Designing a minibinder against MoaC

The target is cyclic pyranopterin monophosphate synthase MoaC from a Chloroflexota bacterium.

Target sequence: MSEEQSINMSDISNKESSNRYASAMCEVVVNQEIIDKINNHSLPKGDIIAAAKLAGILAVKKTHEMIPLCHAIPVSNADVSILLPNIQEDKLVIKIISVVESFYKTGVEMEALAAVSIAGLTIYDMTKSISHSVELKNIRLLEKRGGKSGDYKAKN

Starting binder sequence: QKNFNDILDRIGKEDVEIEEEDPNTEKVTLEDGDYVLVKKDDDETILTLFDKDGNELEKASSQ

Predicted starting complex, target first:
């Protein structure tokens, strides 16, 4: 049974829509060969940044199909940024940042988390012919604004 | 990649509906009735933007 059809009308009727914002992150640990191939545009499956952005944005729009607890939300902004590591850093980590916005009765935290998770998996898929040691780490909410439970901002 | 990012921007900034057309193609319907066909090939994804009447407006590849 879908909760959307059986949701208590007074609970839904009493909730007001408000501006909702969420941002999340994922870190993808890679090696130097992967970074070199990204920078040289020589990955077998093409442009990793374009592919990961597409995957993350579509994941936002499909979150309610993948996560049973999530309602369909009218998302008004979904953005996915892919940040390559500096050549001087000790750790070779690709950072993925999502931003999701909506005007609705519930927040978009899960949409933001789904975006970075699926973008991260897309990076894994596009790099696995080079290495199976790629890891997705540190998937977490960075910031949330809106709703009665208040705002949240990760400290680091 | 300008065209690819432009199409992504529309998808991200609009409340869209997504329907499977066939196993390798999804149709993303935009708020004004324009739509994007997202077609997957082995090594690329092709985005084709159409107006509501079915005329091709833009086409871009992840390649």
């Amino acid at each position: 049974m879908s909760e959307e059809q059986s949701i208590n009308m007074s609970d839904i009727s009493n909730k007001e829509s408000s501006n909702r914002y969420a941002s999340a992150m994922c870190e993808v640990v890679v090696n130097q060969e992967i970074i070199d191939k990204i920078n040289n545009h020589s990955l077998p499956k093409g442009d990793i940044i374009a592919a990961a952005k597409l995957a993350g944005i579509l994941a936002v729009k499909k979150t309610h199909e993948m996560i049973p607890l999530c309602h369909a939300i009218p998302v008004s902004n979904a953005d996915v940024s892919i940040l390559l590591p500096n050549i001087q850093e000790d750790k070779l980590v690709i950072k993925i940042i999502s931003v999701v916005e909506s005007f609705y009765k519930t927040g978009v935290e899960m949409e933001a988390l789904a975006a970075v998770s699926i973008a991260g998996l897309t990076i894994y898929d596009m790099t696995k012919s080079i290495s199976h040691s790629v890891e997705l780490k540190n998937i977490r909410l960075l910031e949330k604004r809106g709703g009665k439970s208040g705002d949240y901002k990760a400290k680091n | 990649q300008k065209n690819f990012n432009d199409i992504l921007d529309r998808i991200g900034k609009e409340d869209v509906e997504i329907e499977e057309e066939d196993p390798n193609t999804e149709k993303v319907t935009l708020e004004d009735g324009d739509y994007v066909l997202v077609k997957k090939d082995d090594d690329e994804t092709i985005l084709t933007l159409f107006d509501k009447d079915g005329n091709e407006l833009e086409k871009a590849s992840s390649q």

All structures and binding outcomes here are computed predictions, and none has been measured in an experiment.

1. The binder's K13, in its first helix, grazes target S76 and N77. Is K13Y predicted to strengthen or weaken the complex relative to the template, the best design so far and for now the starting binder? It weakens it. The tyrosine rests against target N77, and this added contact does not explain the loss.

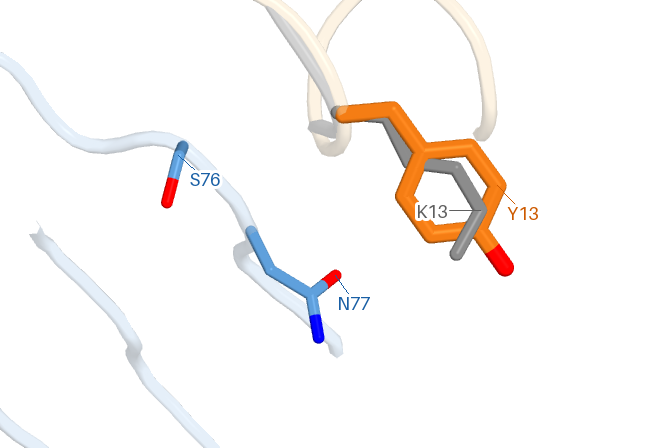
K13Y near target S76 and N77, with the old side chain gray, the new one orange and target residues blue, as in all close-ups. Each close-up shows one of several predicted models, with close polar atoms joined by dashes; only those that persist from model to model count as bonds in the text.

2. Binder F4 lies against target A50 and L54, while G12 and S62 form backbone-to-backbone hydrogen bonds with target A78 and D47, respectively. If F4Q/G12T/S62K went into the binder, would the modelled complex be more or less stable? Much less stable. The mutant has no reliable placement, so lost hydrophobic packing and crowding at position 12 are only guesses.

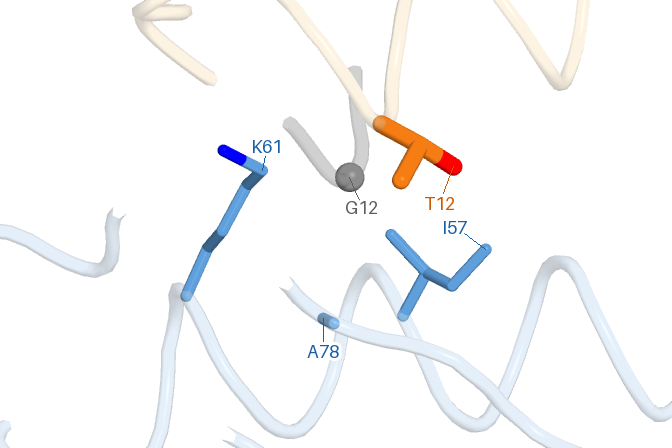
G12T with target I57, K61 and A78.

3. In the binder's helix, the I11 backbone hydrogen-bonds to target K61, G12 pairs with target A78, and K13 brushes target S76 and N77. Does predicted binding survive I11L/G12L/K13H intact? No, it weakens sharply, and the binding position becomes uncertain. Leucine may be too bulky where glycine lets the backbones meet, though its effect is not isolated.

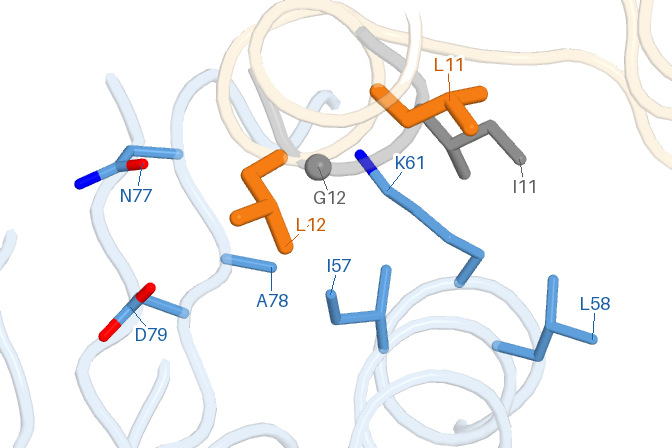
G12L and I11L laid onto the template's pose, with target I57, K61, N77 and A78.

4. Binder F4 contacts target A50 and L54, L8 contacts target K53 and L54, and E26 forms a salt bridge with target K62. True or false: F4M/L8I/E26I changes predicted binding very little. False; binding deteriorates. I8 adds target A50, but M4 only skims that residue and I26 hardly reaches target L58. The binder shifts, and new contacts with target D125 and M126 apparently fail to repay the lost salt bridge and packing.

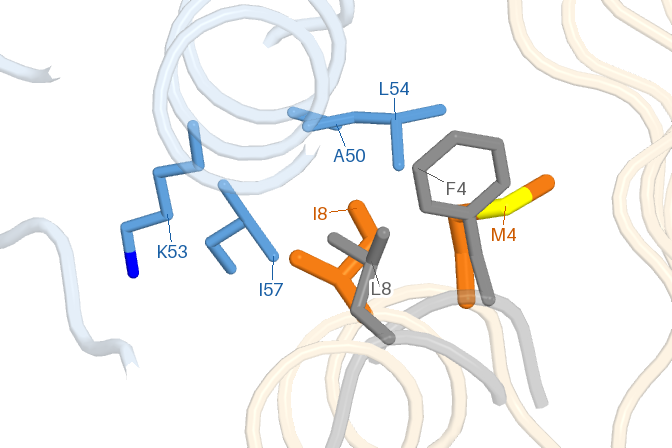
L8I and F4M with target A50, K53, L54 and I57.

5. Binder Q1 lightly touches target D47 and A50, the I11 backbone bonds to target K61, and K13 grazes target S76 and N77. How would predicted affinity compare after Q1R/I11T/K13Q? It would be lower than the template's. T11 keeps the bond and meets target I57, while R1 and Q13 offer little. The binder moves, pulling F4 off target A50 and L54 and D15 off target P74, which may account for the decline.

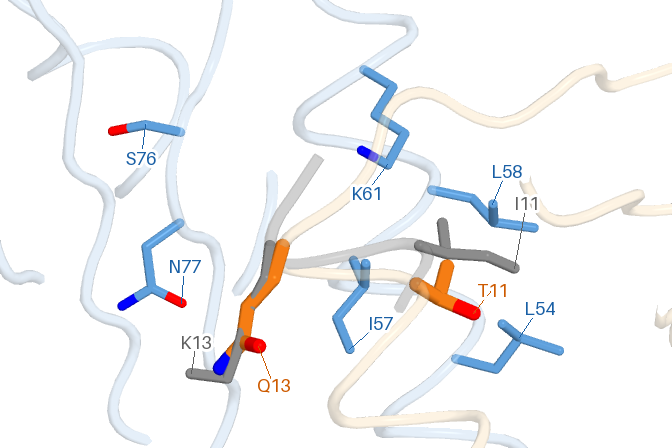
I11T and K13Q with target I57, K61, S76 and N77.

6. Binder I11 and G12 make backbone bonds to target K61 and A78, and I46, in the fourth strand, has no lasting target contact. Does I11V/G12A/I46T make the binder stickier in the prediction? No, less sticky, with no dependable pose. Even a methyl group might crowd position 12, but the other changes could also be responsible.

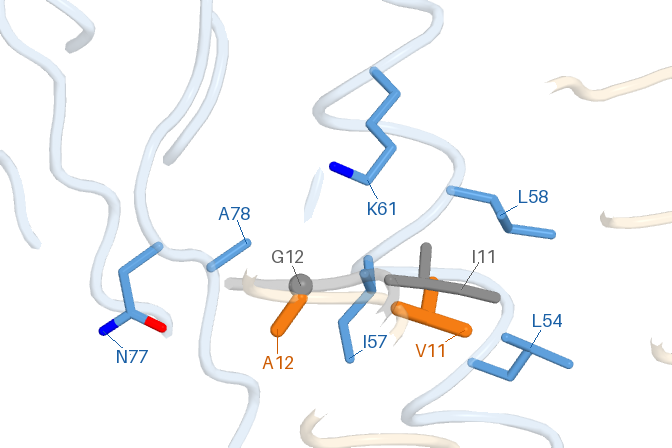
G12A and I11V with target I57, K61, N77 and A78.

7. Binder D15 rests on target P74, E26 pairs with the charge of target K62, and S62 bonds to the backbone of target D47. Is D15E/E26I/S62N expected to strengthen or weaken the complex? It weakens it. Removing the salt bridge is a plausible cost, but the mutant's placement is too uncertain to tell.

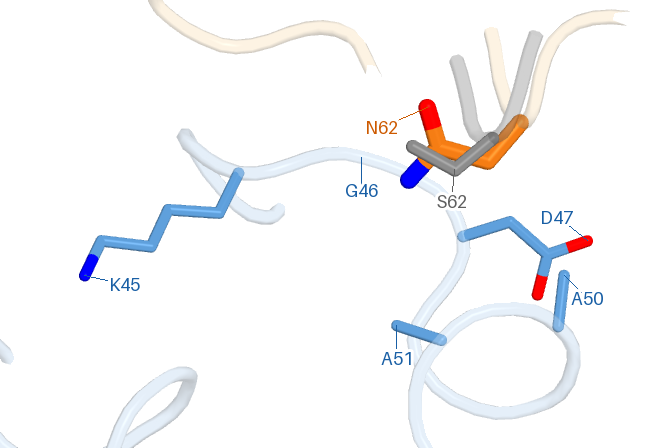
S62N with target K45, G46, D47 and A50.

8. Binder L8 sits against target K53 and L54, D43 skims target P44 and K45, and S62 bonds to target D47. Would L8F/D43L/S62N leave the modelled complex more or less stable? Less stable. F8 spreads onto target A50 and I57, N62 bonds to the backbone of target L43 and P44, and binder L43 remains marginal. The larger ring may displace the helix, since the pose shifts and binder F4 and D15 lose their packing.

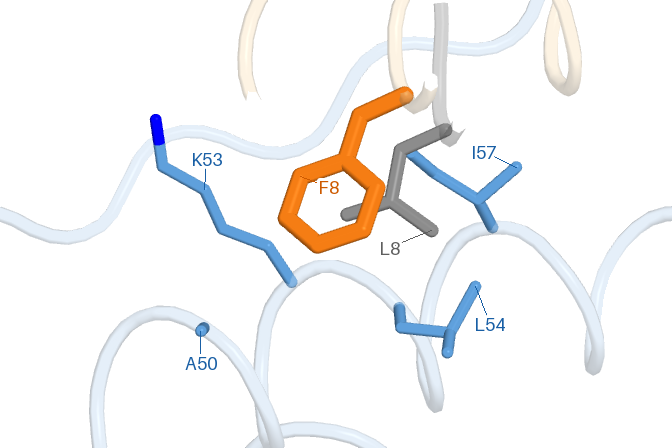
L8F with target A50, K53, L54 and I57.

9. D15, in the loop after the binder's helix, leans on target P74. Does predicted binding survive D15L intact? No, it weakens. Leucine settles on target K61 instead. Binder V16 gains a backbone bond to that lysine, but I11 and E14 lose theirs, suggesting that this hydrophobic side chain rearranges the loop unfavorably.

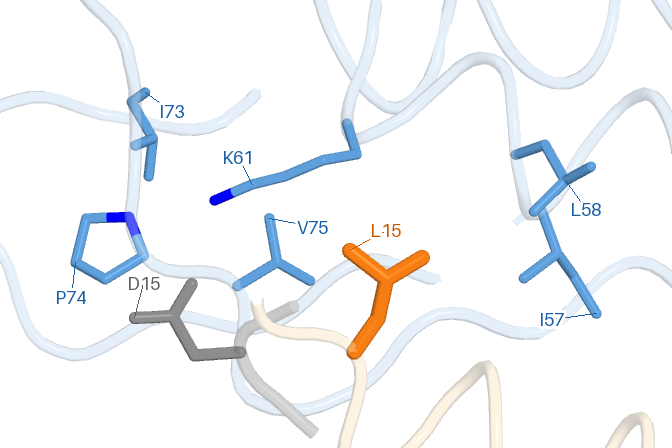
D15L with target K61, P74 and V75.

10. The binder's E14 backbone bonds to target K61, D15 touches target P74, and I18, in the first strand, lies against target K61 and K62. True or false: E14R/D15Y/I18T hardly alters predicted binding. False; it deteriorates greatly, and no trustworthy pose emerges. Changing so much around target K61 may undo its fit, and threonine offers the lysine chains less nonpolar surface.

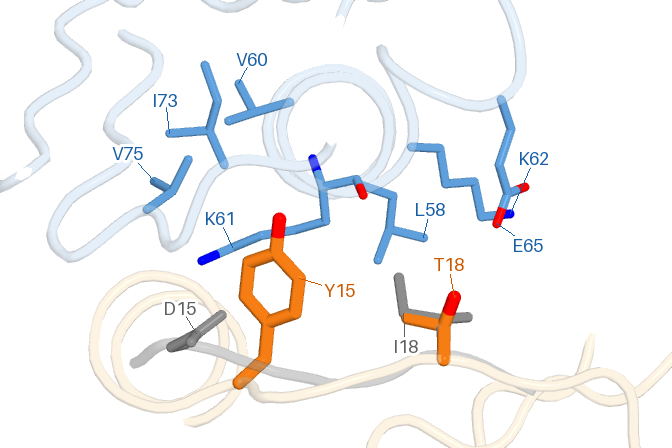
D15Y and I18T laid onto the template's pose, with target K61, K62, E65 and V75.

11. Binder N5 has no stable target contact, D43 brushes target P44 and K45, and T45, in the fourth strand, touches target L54. Imagine a mutant differing only by N5D/D43N/T45I: how would its predicted affinity compare? It is higher, and this becomes the template. I45 covers target A51 as well as L54, N43 bonds to the backbone of target P44 and rests on K45, and D5 just reaches target K53. Isoleucine plausibly suits the nonpolar patch, though the credit cannot be divided.

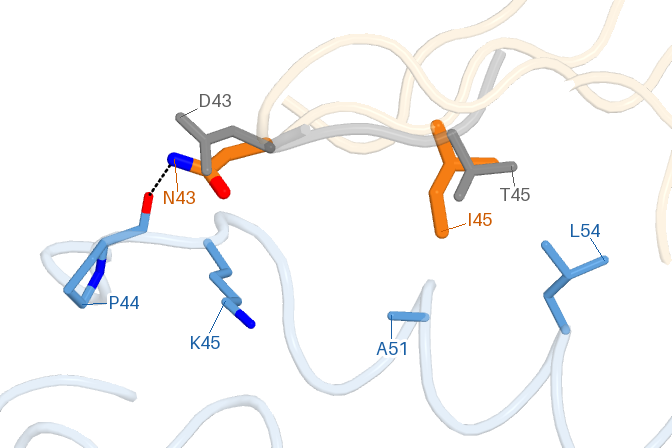
D43N and T45I with target P44, K45, A51 and L54.

12. Binder D15 contacts target P74, V16 contacts target K61, and E26 makes the salt bridge to target K62. Is D15H/V16L/E26R predicted to make the binder stickier? No, far less sticky. H15 moves onto target K61, L16 scarcely touches it, and R26 finds no partner. Binder I11 and E14 lose their bonds to K61, as with D15L, and arginine may also be repelled by target K62.

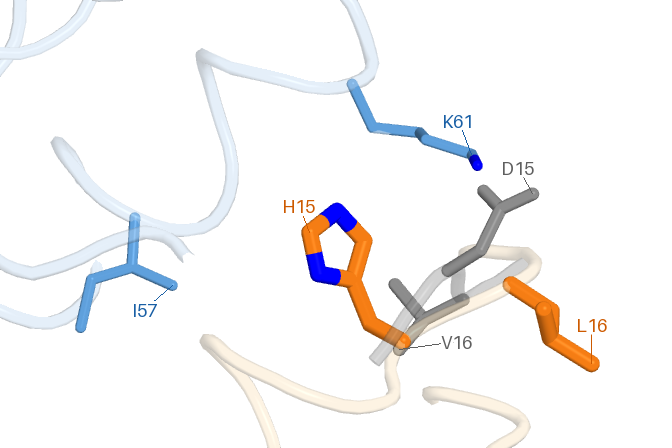
D15H and V16L with target I57 and K61, the old binder laid onto the new pose.

13. In the template, the backbone of binder G12 bonds to both target K61 and the backbone of target A78. Does G12T strengthen or weaken the modelled complex? It weakens it greatly. Threonine keeps the K61 bond and presses on target N77 and A78, but the backbone pairing disappears. A side chain here probably holds the chains apart, consistent with the earlier mutants that replaced this glycine.

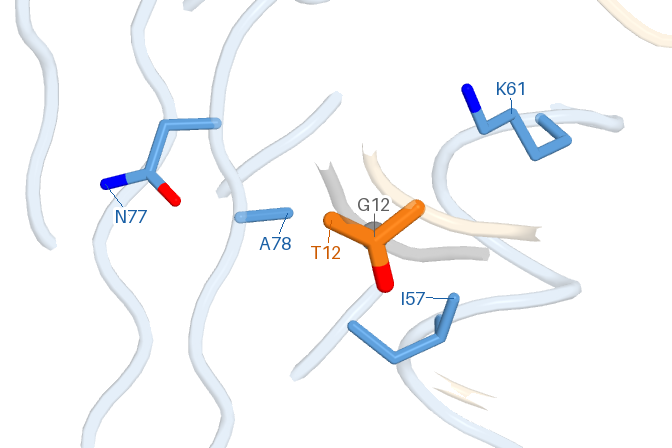
G12T with target I57, K61, N77 and A78.

14. Binder D15 still sits against target P74. With D15Q, would the predicted complex be more or less stable? More stable, so the change is carried forward. Glutamine stays on P74, and elsewhere binder D5 forms a salt bridge with target K53. A neutral, flexible polar side chain may fit here without the loop rearrangement seen with leucine, although the local contacts do not explain the gain.

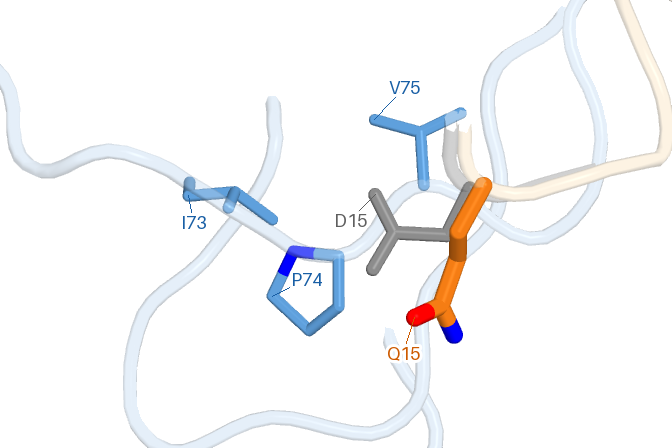
D15Q with target I73, P74 and V75.

15. Binder Q1 grazes target D47, F4 lies on target A50, and Q63 grazes target P44. Does predicted binding survive Q1N/F4Y/Q63N intact? Yes, and it improves, making this the template. Y4 keeps its packing and hydrogen-bonds to the backbone of target A50, N63 bonds to the backbone of target D47, and N1 makes no lasting contact. The new bonds may together outweigh binder L47 leaving target L54.

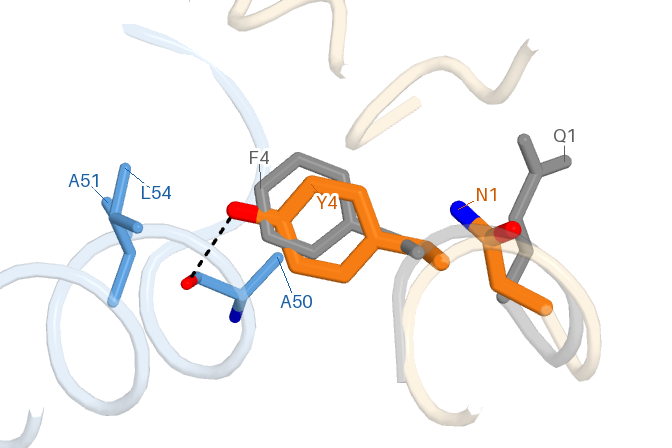
F4Y and Q1N with target A50, A51 and L54.

16. Binder Y4 packs and bonds at target A50, G12 bonds to target K61 and A78, and S62 now only skims target D47 and A50. True or false: Y4I/G12D/S62K has little effect on predicted binding. False; it deteriorates severely, leaving the pose unresolved. Losing glycine is a likely cause given G12T, and isoleucine also cannot supply tyrosine's hydroxyl.

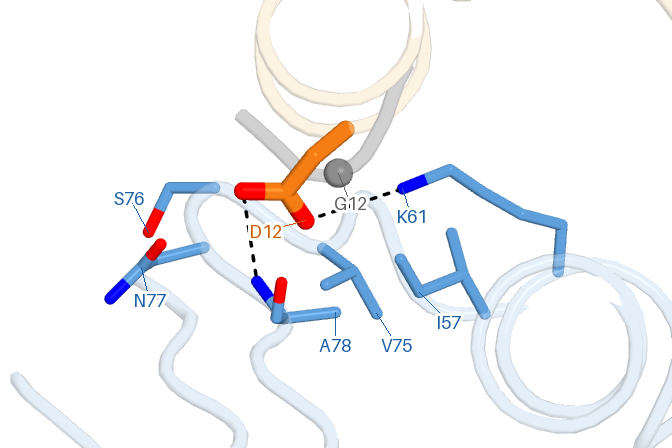
G12D with target K61, S76, N77 and A78.

17. Binder E14, just past the helix, bonds to target K61 through its backbone. How would the predicted affinity of an E14Y mutant compare with the template's? It would be lower. The backbone bond persists, but binder N63 loses its bond to target D47. Removing a negative charge near the target's lysines might matter, though the contacts leave the cause unclear.

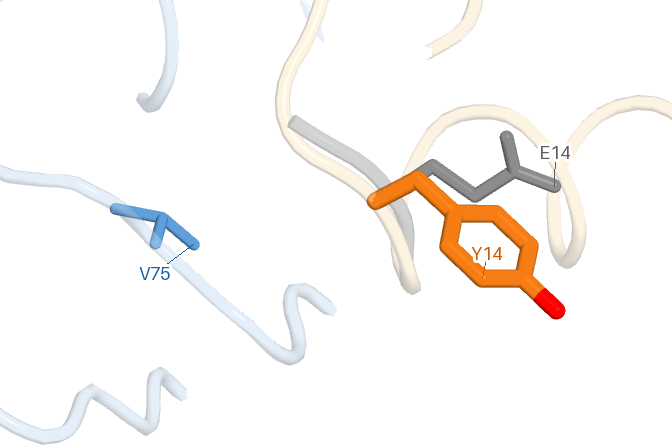
E14Y with target V75.

18. Binder L8 lies across target K53, L54 and I57, N43 rests on target K45, and L49 has no persistent target contact. Does L8I/N43D/L49A make the binder stickier in the model? No, less sticky. I8 misses target I57, D43 only brushes the target's P44–G46 loop, and A49 remains out of contact. Binder Y4 loses its bond to target A50, and G12 its bond to target K61, perhaps because isoleucine seats the helix less well.

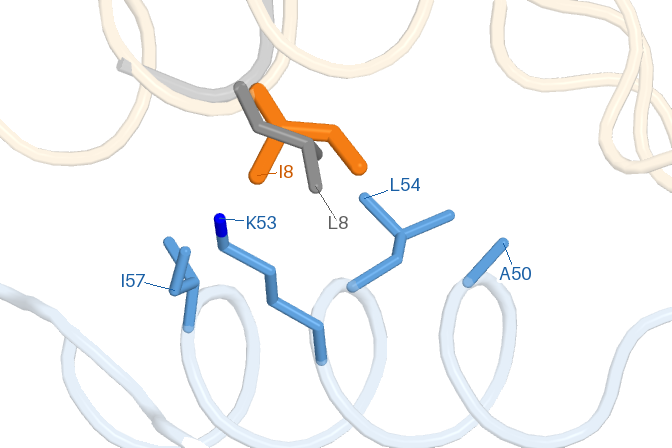
L8I with target A50, K53, L54 and I57.

The best design overall is mutant 15, carrying Q1N/F4Y/N5D/D15Q/D43N/T45I/Q63N. It is predicted to bind far better than the starting binder, with a confidently modelled interface.

Final binder sequence: NKNYDDILDRIGKEQVEIEEEDPNTEKVTLEDGDYVLVKKDDNEIILTLFDKDGNELEKASSN

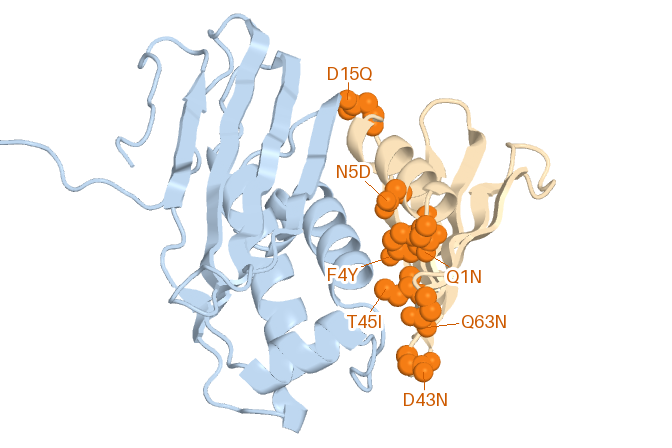
The final complex, with the target pale blue, the binder pale orange and side chains that differ from the start as orange spheres.

The predictions favor a binder that covers the target's A50–I57 helix face with nonpolar side chains: leucine at position 8, isoleucine at 45, and tyrosine at 4, which adds a hydrogen bond. They favor glycine at 12, where the backbone meets target A78. Target K61 is held by the backbones of binder I11, G12 and E14 and the side chains of V16 and I18, while binder E26 pairs with target K62. At the edges, neutral amides are favored: binder Q15 on target P74, N43 on target K45 and N63 at target D47. Of the retained changes, only D15Q was tested alone.

The predictions argue against a side chain at binder position 12, leucine at 15, tyrosine at 13 or 14 and, less directly, replacing L8 or E26. Extra contacts count for little when they come at the expense of the helix packing or the backbone bonds around target K61.